Biochemist: The target is a DUF1652 domain-containing protein from Pseudomonas: MISDLEIKHVLETAFLPDRCACSLDPYGSITVQIYDQRSGKLLLTVAGISRVEVASSRSIANLVGQIREEIRLREIVDVRNSGARQK

The starting binder is a nanobody, numbered sequentially along its chain: QVQLVESGGGLVQAGGSLRLSCAASGRNAYAAGMGWFRQAPGKEREIVGAIVSIGDKRYYADSVRGRVTISRDYAQNTVYLQMNSLKPEDTAVYYCAAMLEVLLSSYYSESDFDYWGQGTQVTVSS

Structural biologist: The structures and binding changes here are all computed predictions, not observations.

Biochemist: The first step puts alanine in place of binder Gly55 and glutamine in place of Leu100. The originals make backbone hydrogen bonds to target Gln66 and Arg74, respectively. Should this pair be avoided?

Structural biologist: Not necessarily; it's predicted to be neutral, so the starting design remains the parent sequence. Ala55 only grazes Gln66, while Gln100 keeps its bond. Binder Ile54 and Glu101 gain packing against target Gln66 and Thr45, perhaps compensating.

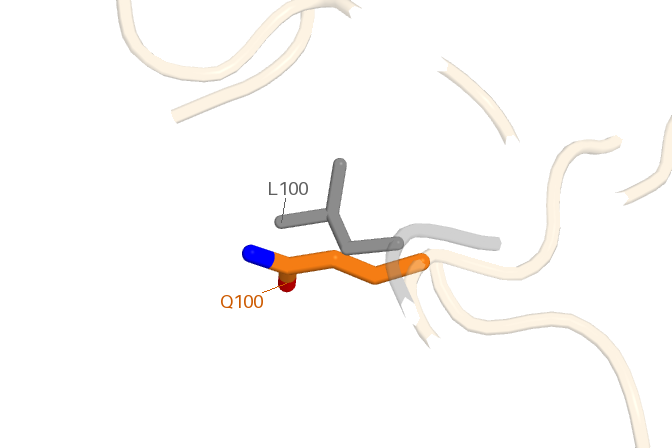
Glutamine in place of binder Leu100, with old side chains gray, new ones orange and target residues, when near enough to appear, blue. Only one of the repeated predictions is pictured each time, with dashes for its possible hydrogen bonds; the text counts only contacts that most of the models share.

Biochemist: Binder Val102, in CDR3, rests against target Val46 and Glu70 and pairs backbones with Ala47. Does glycine in its place push predicted affinity up or down?

Structural biologist: Down, and no reliable bound arrangement emerges. Glycine probably sacrifices packing and loosens the loop.

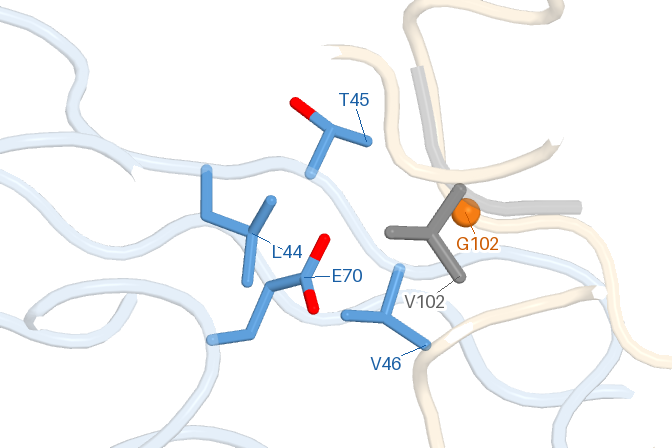
Glycine in place of binder Val102, near target Val46 and Glu70.

Biochemist: Binder Ile54, in CDR2, contacts target Val46, Ile67 and Glu70. Is tyrosine in its place a downgrade?

Structural biologist: No, a predicted upgrade, and it joins the parent sequence. Tyr54 meets target Val46, Leu63, Gln66 and Ile67, plausibly covering more of this largely hydrophobic patch between strand and helix. Binder Glu101 also gains contact with target Thr45.

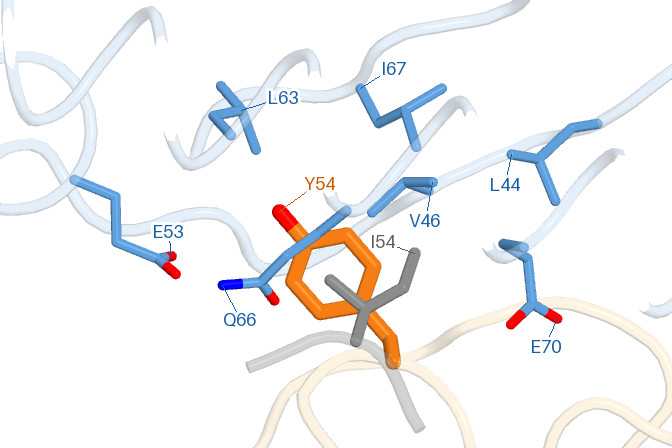
Tyrosine in place of binder Ile54, near target Val46, Leu63, Gln66 and Ile67.

Biochemist: With isoleucine in place of Leu100, whose backbone bonds to target Arg74, would the binder lose grip?

Structural biologist: No, its modelled grip stays about the same, and the parent sequence keeps leucine. The bond persists, as with glutamine, suggesting the side chain matters little.

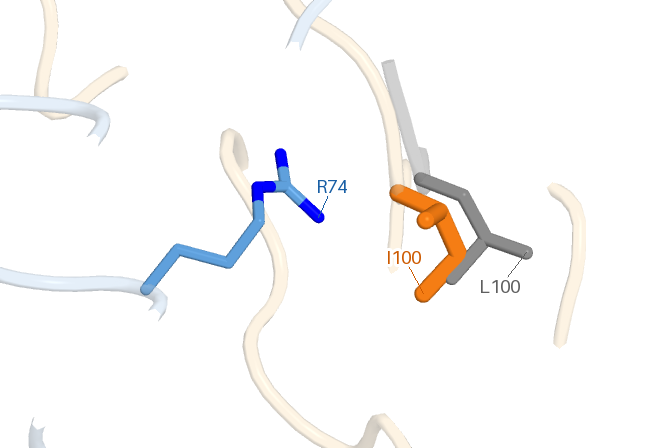
Isoleucine in place of binder Leu100, beside target Arg74.

Biochemist: Binder Tyr30, in CDR1, hydrogen-bonds to target Glu70 and lies against it, Leu73, Arg74 and Val77. Binder Leu103 touches target Ala47. With leucine in place of Tyr30 and phenylalanine in place of Leu103, is the complex more or less stable?

Structural biologist: Far less stable, the prediction says, with no dependable structure. Losing tyrosine's ring and hydroxyl along the helix could be responsible, but the two mutations can't be separated.

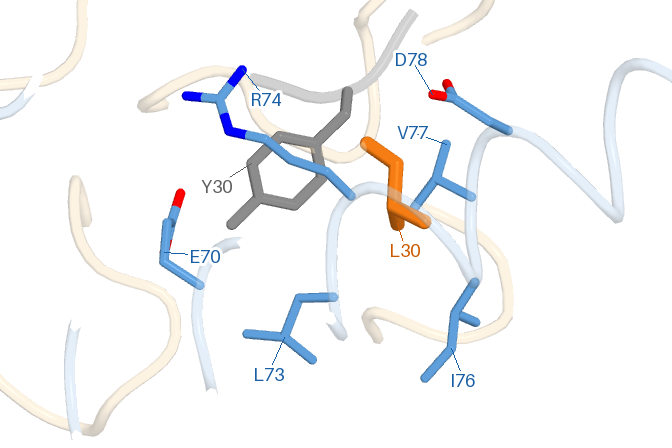
Leucine in place of binder Tyr30, overlaid on the parent's pose near target Glu70, Leu73, Arg74 and Val77.

Biochemist: Binder Ser53 also hydrogen-bonds to target Glu70. Would phenylalanine in its place be a gain or a loss?

Structural biologist: A predicted loss, leaving the binder's placement uncertain. Phenylalanine's side chain cannot donate that bond and may be too bulky.

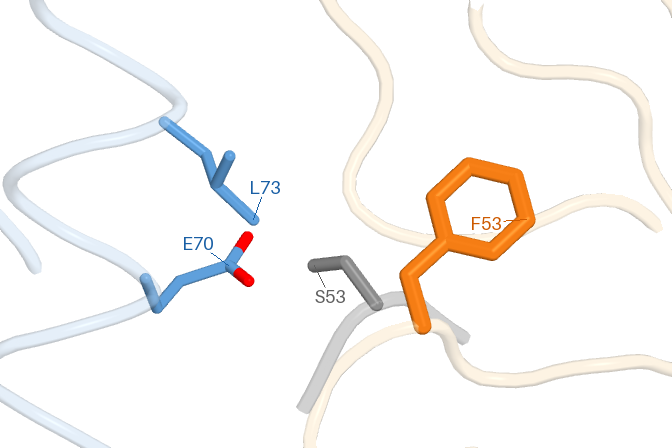
Phenylalanine in place of binder Ser53, near target Glu70 and Leu73.

Biochemist: Binder Gly55 bonds to target Gln66, while binder Leu104 pairs backbones with target Ala47 and touches Gly48 and Ile49. Should threonine in place of Gly55 with tryptophan in place of Leu104 be avoided?

Structural biologist: Yes, predicted binding drops sharply, and the new contacts are unresolved. Either larger residue might crowd the interface and disrupt backbone bonding.

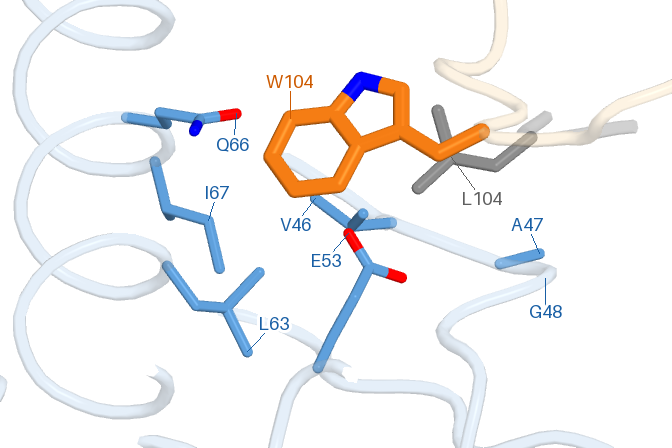
Tryptophan in place of binder Leu104, near target Val46, Ala47, Gly48 and Leu63.

Biochemist: Binder Val102 now pairs backbones with target Thr45 as well as Ala47, still touching Val46 and Glu70. In this background, which way does glycine in its place push affinity?

Structural biologist: Steeply down in the prediction, again without a credible complex. Glycine can make backbone bonds, so valine probably contributes through packing and its preference for an extended conformation.

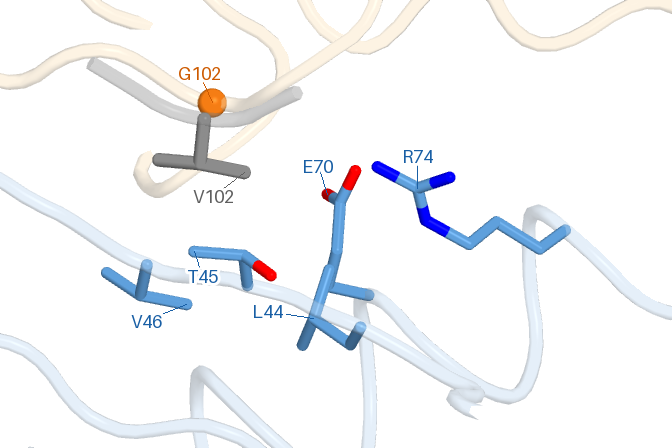
Glycine in place of binder Val102, overlaid on the parent's pose near target Thr45, Val46 and Glu70.

Biochemist: Take glutamate in place of binder Ser53, which bonds to target Glu70, and tyrosine in place of binder Leu103, which touches target Ala47. Is that a downgrade?

Structural biologist: Yes, a large predicted downgrade, with no trustworthy geometry. The new glutamate may repel Glu70, though the tyrosine could also contribute.

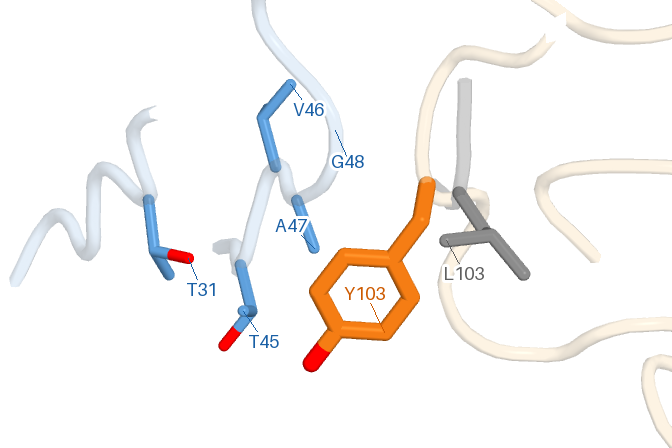
Tyrosine in place of binder Leu103, overlaid on the parent's pose near target Thr45, Ala47 and Gly48.

Biochemist: Would the binder lose grip with proline in place of Leu104, which bonds to target Ala47 and contacts Gly48 and Ile49?

Structural biologist: Yes, its grip is expected to loosen greatly, and it finds no convincing position. Proline lacks an amide hydrogen and restricts the backbone, which likely spoils pairing with the target.

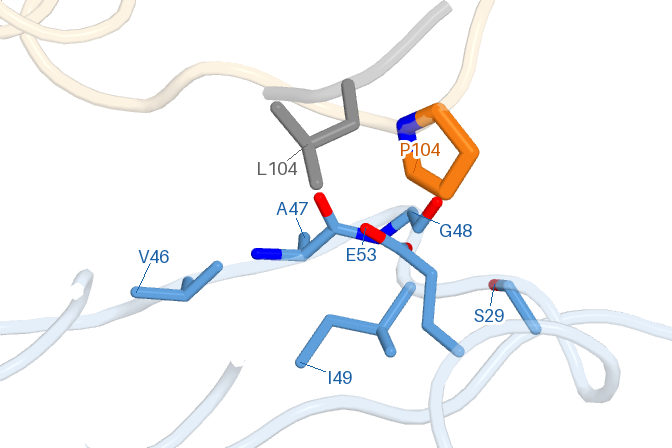
Proline in place of binder Leu104, overlaid on the parent's pose near target Ala47, Gly48 and Ile49.

Biochemist: Binder Tyr54 covers target Val46, Leu63, Gln66 and Ile67; binder Arg58 has no consistent target partner. With leucine in place of Tyr54 and lysine in place of Arg58, is the complex more or less stable?

Structural biologist: More stable, as computed, and both enter the parent sequence. Leu54 contacts target Gln66, Ile67 and Glu70, adding a backbone hydrogen bond to Glu70. Lys58 stays unengaged, and binder Gly55 loses its bond to Gln66. Leucine may seat the loop better against the helix, but neither mutation is tested alone.

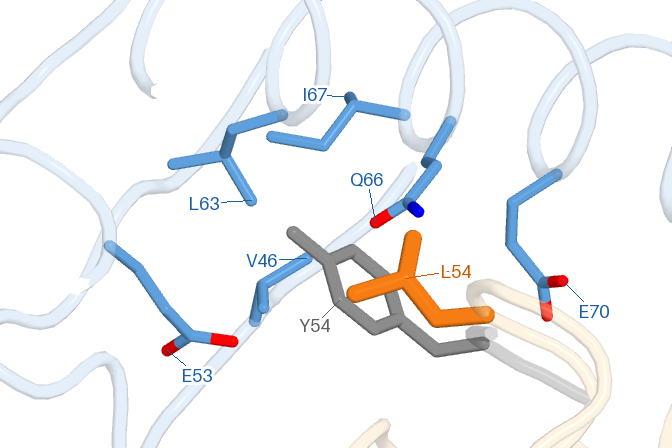
Leucine in place of binder Tyr54, near target Gln66, Ile67 and Glu70.

Biochemist: Binder Ala29 grazes target Asn81, and binder Val102 holds target Thr45, Val46, Ala47 and Glu70. Is serine in place of Ala29 with leucine in place of Val102 a gain or a loss?

Structural biologist: A predicted loss. Ser29 still only grazes Asn81. Leu102 keeps most contacts and reaches target Leu44, but both it and binder Glu101 lose hydrogen bonds to Thr45. The longer side chain may disturb strand pairing, although serine's part is unknown.

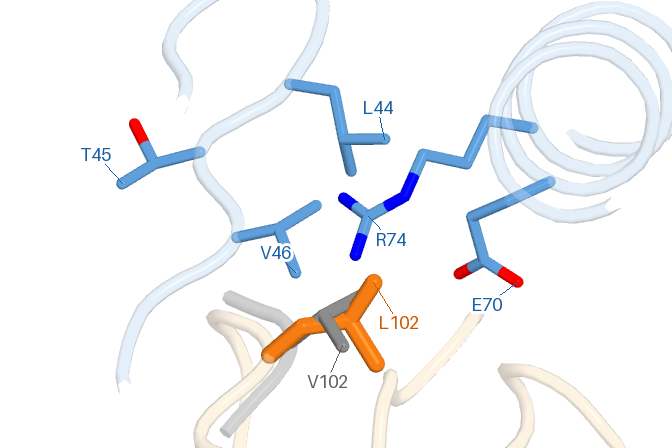
Leucine in place of binder Val102, near target Leu44, Thr45, Val46 and Glu70.

Biochemist: Binder Lys57 just brushes target Glu53. Should arginine in its place be avoided?

Structural biologist: No, it boosts predicted binding and joins the parent sequence. Arg57 forms a salt bridge with Glu53 and a hydrogen bond to target Gln66, probably because its broad guanidinium group can reach both. Binder Leu54 gains contact with target Val46. Binder Glu101 and Val102 lose their bonds to target Thr45 here too, so those appear dispensable and may not explain the previous step.

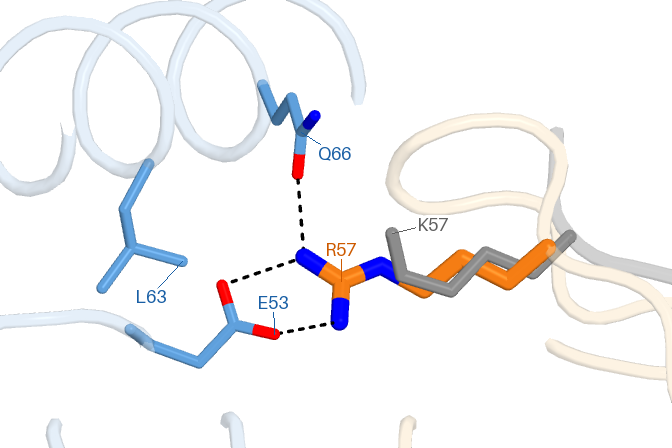
Arginine in place of binder Lys57, near target Glu53, Leu63 and Gln66.

Biochemist: Binder Leu54 now nestles against target Val46, Gln66 and Ile67 and bonds to Glu70. In your opinion, does alanine in its place move affinity up or down?

Structural biologist: Far down, by prediction. Ala54 scarcely reaches Gln66 and Glu70, and a new salt bridge from binder Glu101 to target Arg74 doesn't compensate. A methyl group seems too small for this patch.

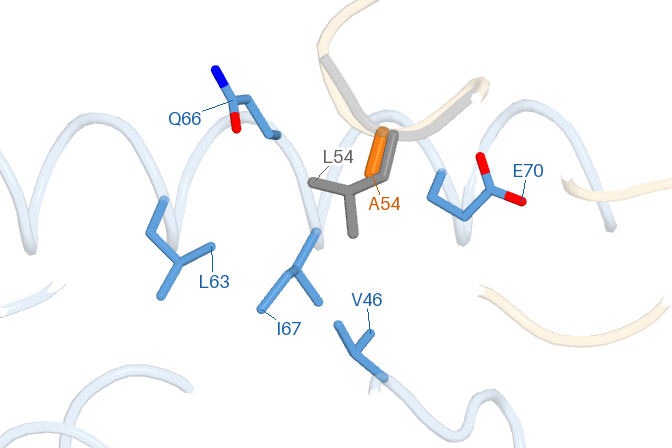
Alanine in place of binder Leu54, near target Val46, Gln66, Ile67 and Glu70.

Biochemist: Binder Lys58 has no lasting target contact, and binder Leu103 leans on target Ala47. Is threonine in place of Lys58 with asparagine in place of Leu103 a downgrade?

Structural biologist: Yes, a predicted downgrade. Thr58 remains unengaged, and Asn103 only skims target Ala47 and Gly48. Lost hydrophobic packing is a plausible cause, though threonine could affect its own loop.

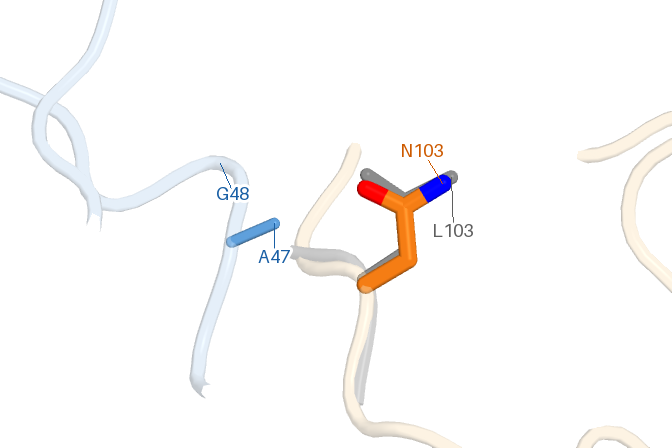
Asparagine in place of binder Leu103, beside target Ala47 and Gly48.

Biochemist: Binder Ala32 lightly touches target Glu70 and Arg74. With isoleucine in its place, would the binder lose grip?

Structural biologist: Yes, its modelled grip loosens greatly. Ile32 presses against Arg74, while Glu70 loses its hydrogen bonds with binder Tyr30 and Leu54 and its packing with Val102. The added bulk probably wedges these partners apart.

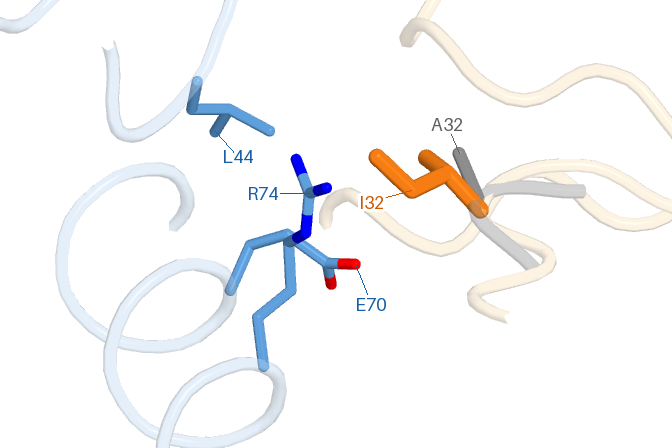
Isoleucine in place of binder Ala32, near target Leu44, Glu70 and Arg74.

Biochemist: Which design comes out best overall?

Structural biologist: The one with leucine in place of Ile54, arginine in place of Lys57 and lysine in place of Arg58. It is predicted to bind far better than the start, with moderate confidence in its interface: QVQLVESGGGLVQAGGSLRLSCAASGRNAYAAGMGWFRQAPGKEREIVGAIVSLGDRKYYADSVRGRVTISRDYAQNTVYLQMNSLKPEDTAVYYCAAMLEVLLSSYYSESDFDYWGQGTQVTVSS

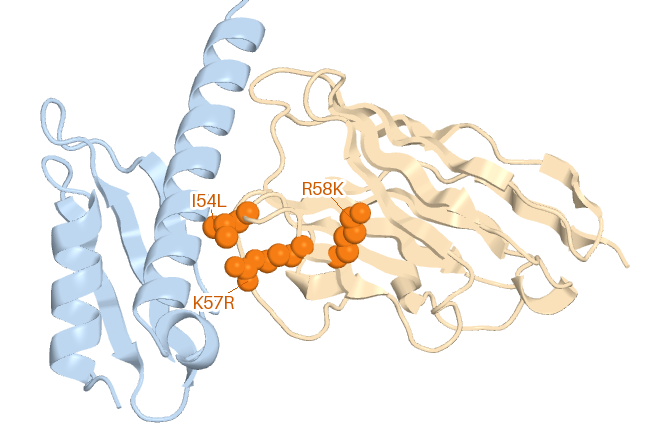
The final complex, with the target pale blue, the binder pale orange and side chains that differ from the start as orange spheres.

Biochemist: So what does this target want from a binder?

Structural biologist: The predictions favor hydrogen bonds to target Glu70 from binder Tyr30, Ser53 and the backbone at 54, with a small residue at 32 leaving room. They favor a sizeable hydrophobic side chain at binder position 54, against target Val46 and Ile67, and arginine at binder position 57, reaching target Glu53 and Gln66.

In CDR3, they favor aliphatic Val102, Leu103 and Leu104, with 102 and 104 pairing backbones with target Ala47, while binder position 100 seems tolerant. They argue against glycine at 102, proline at 104, alanine at 54 and bulk at 32 or 53. Replacing Tyr30 or Leu103, enlarging 102 or 104, or putting an acid at 53 also looks risky, though that evidence comes only from paired mutations.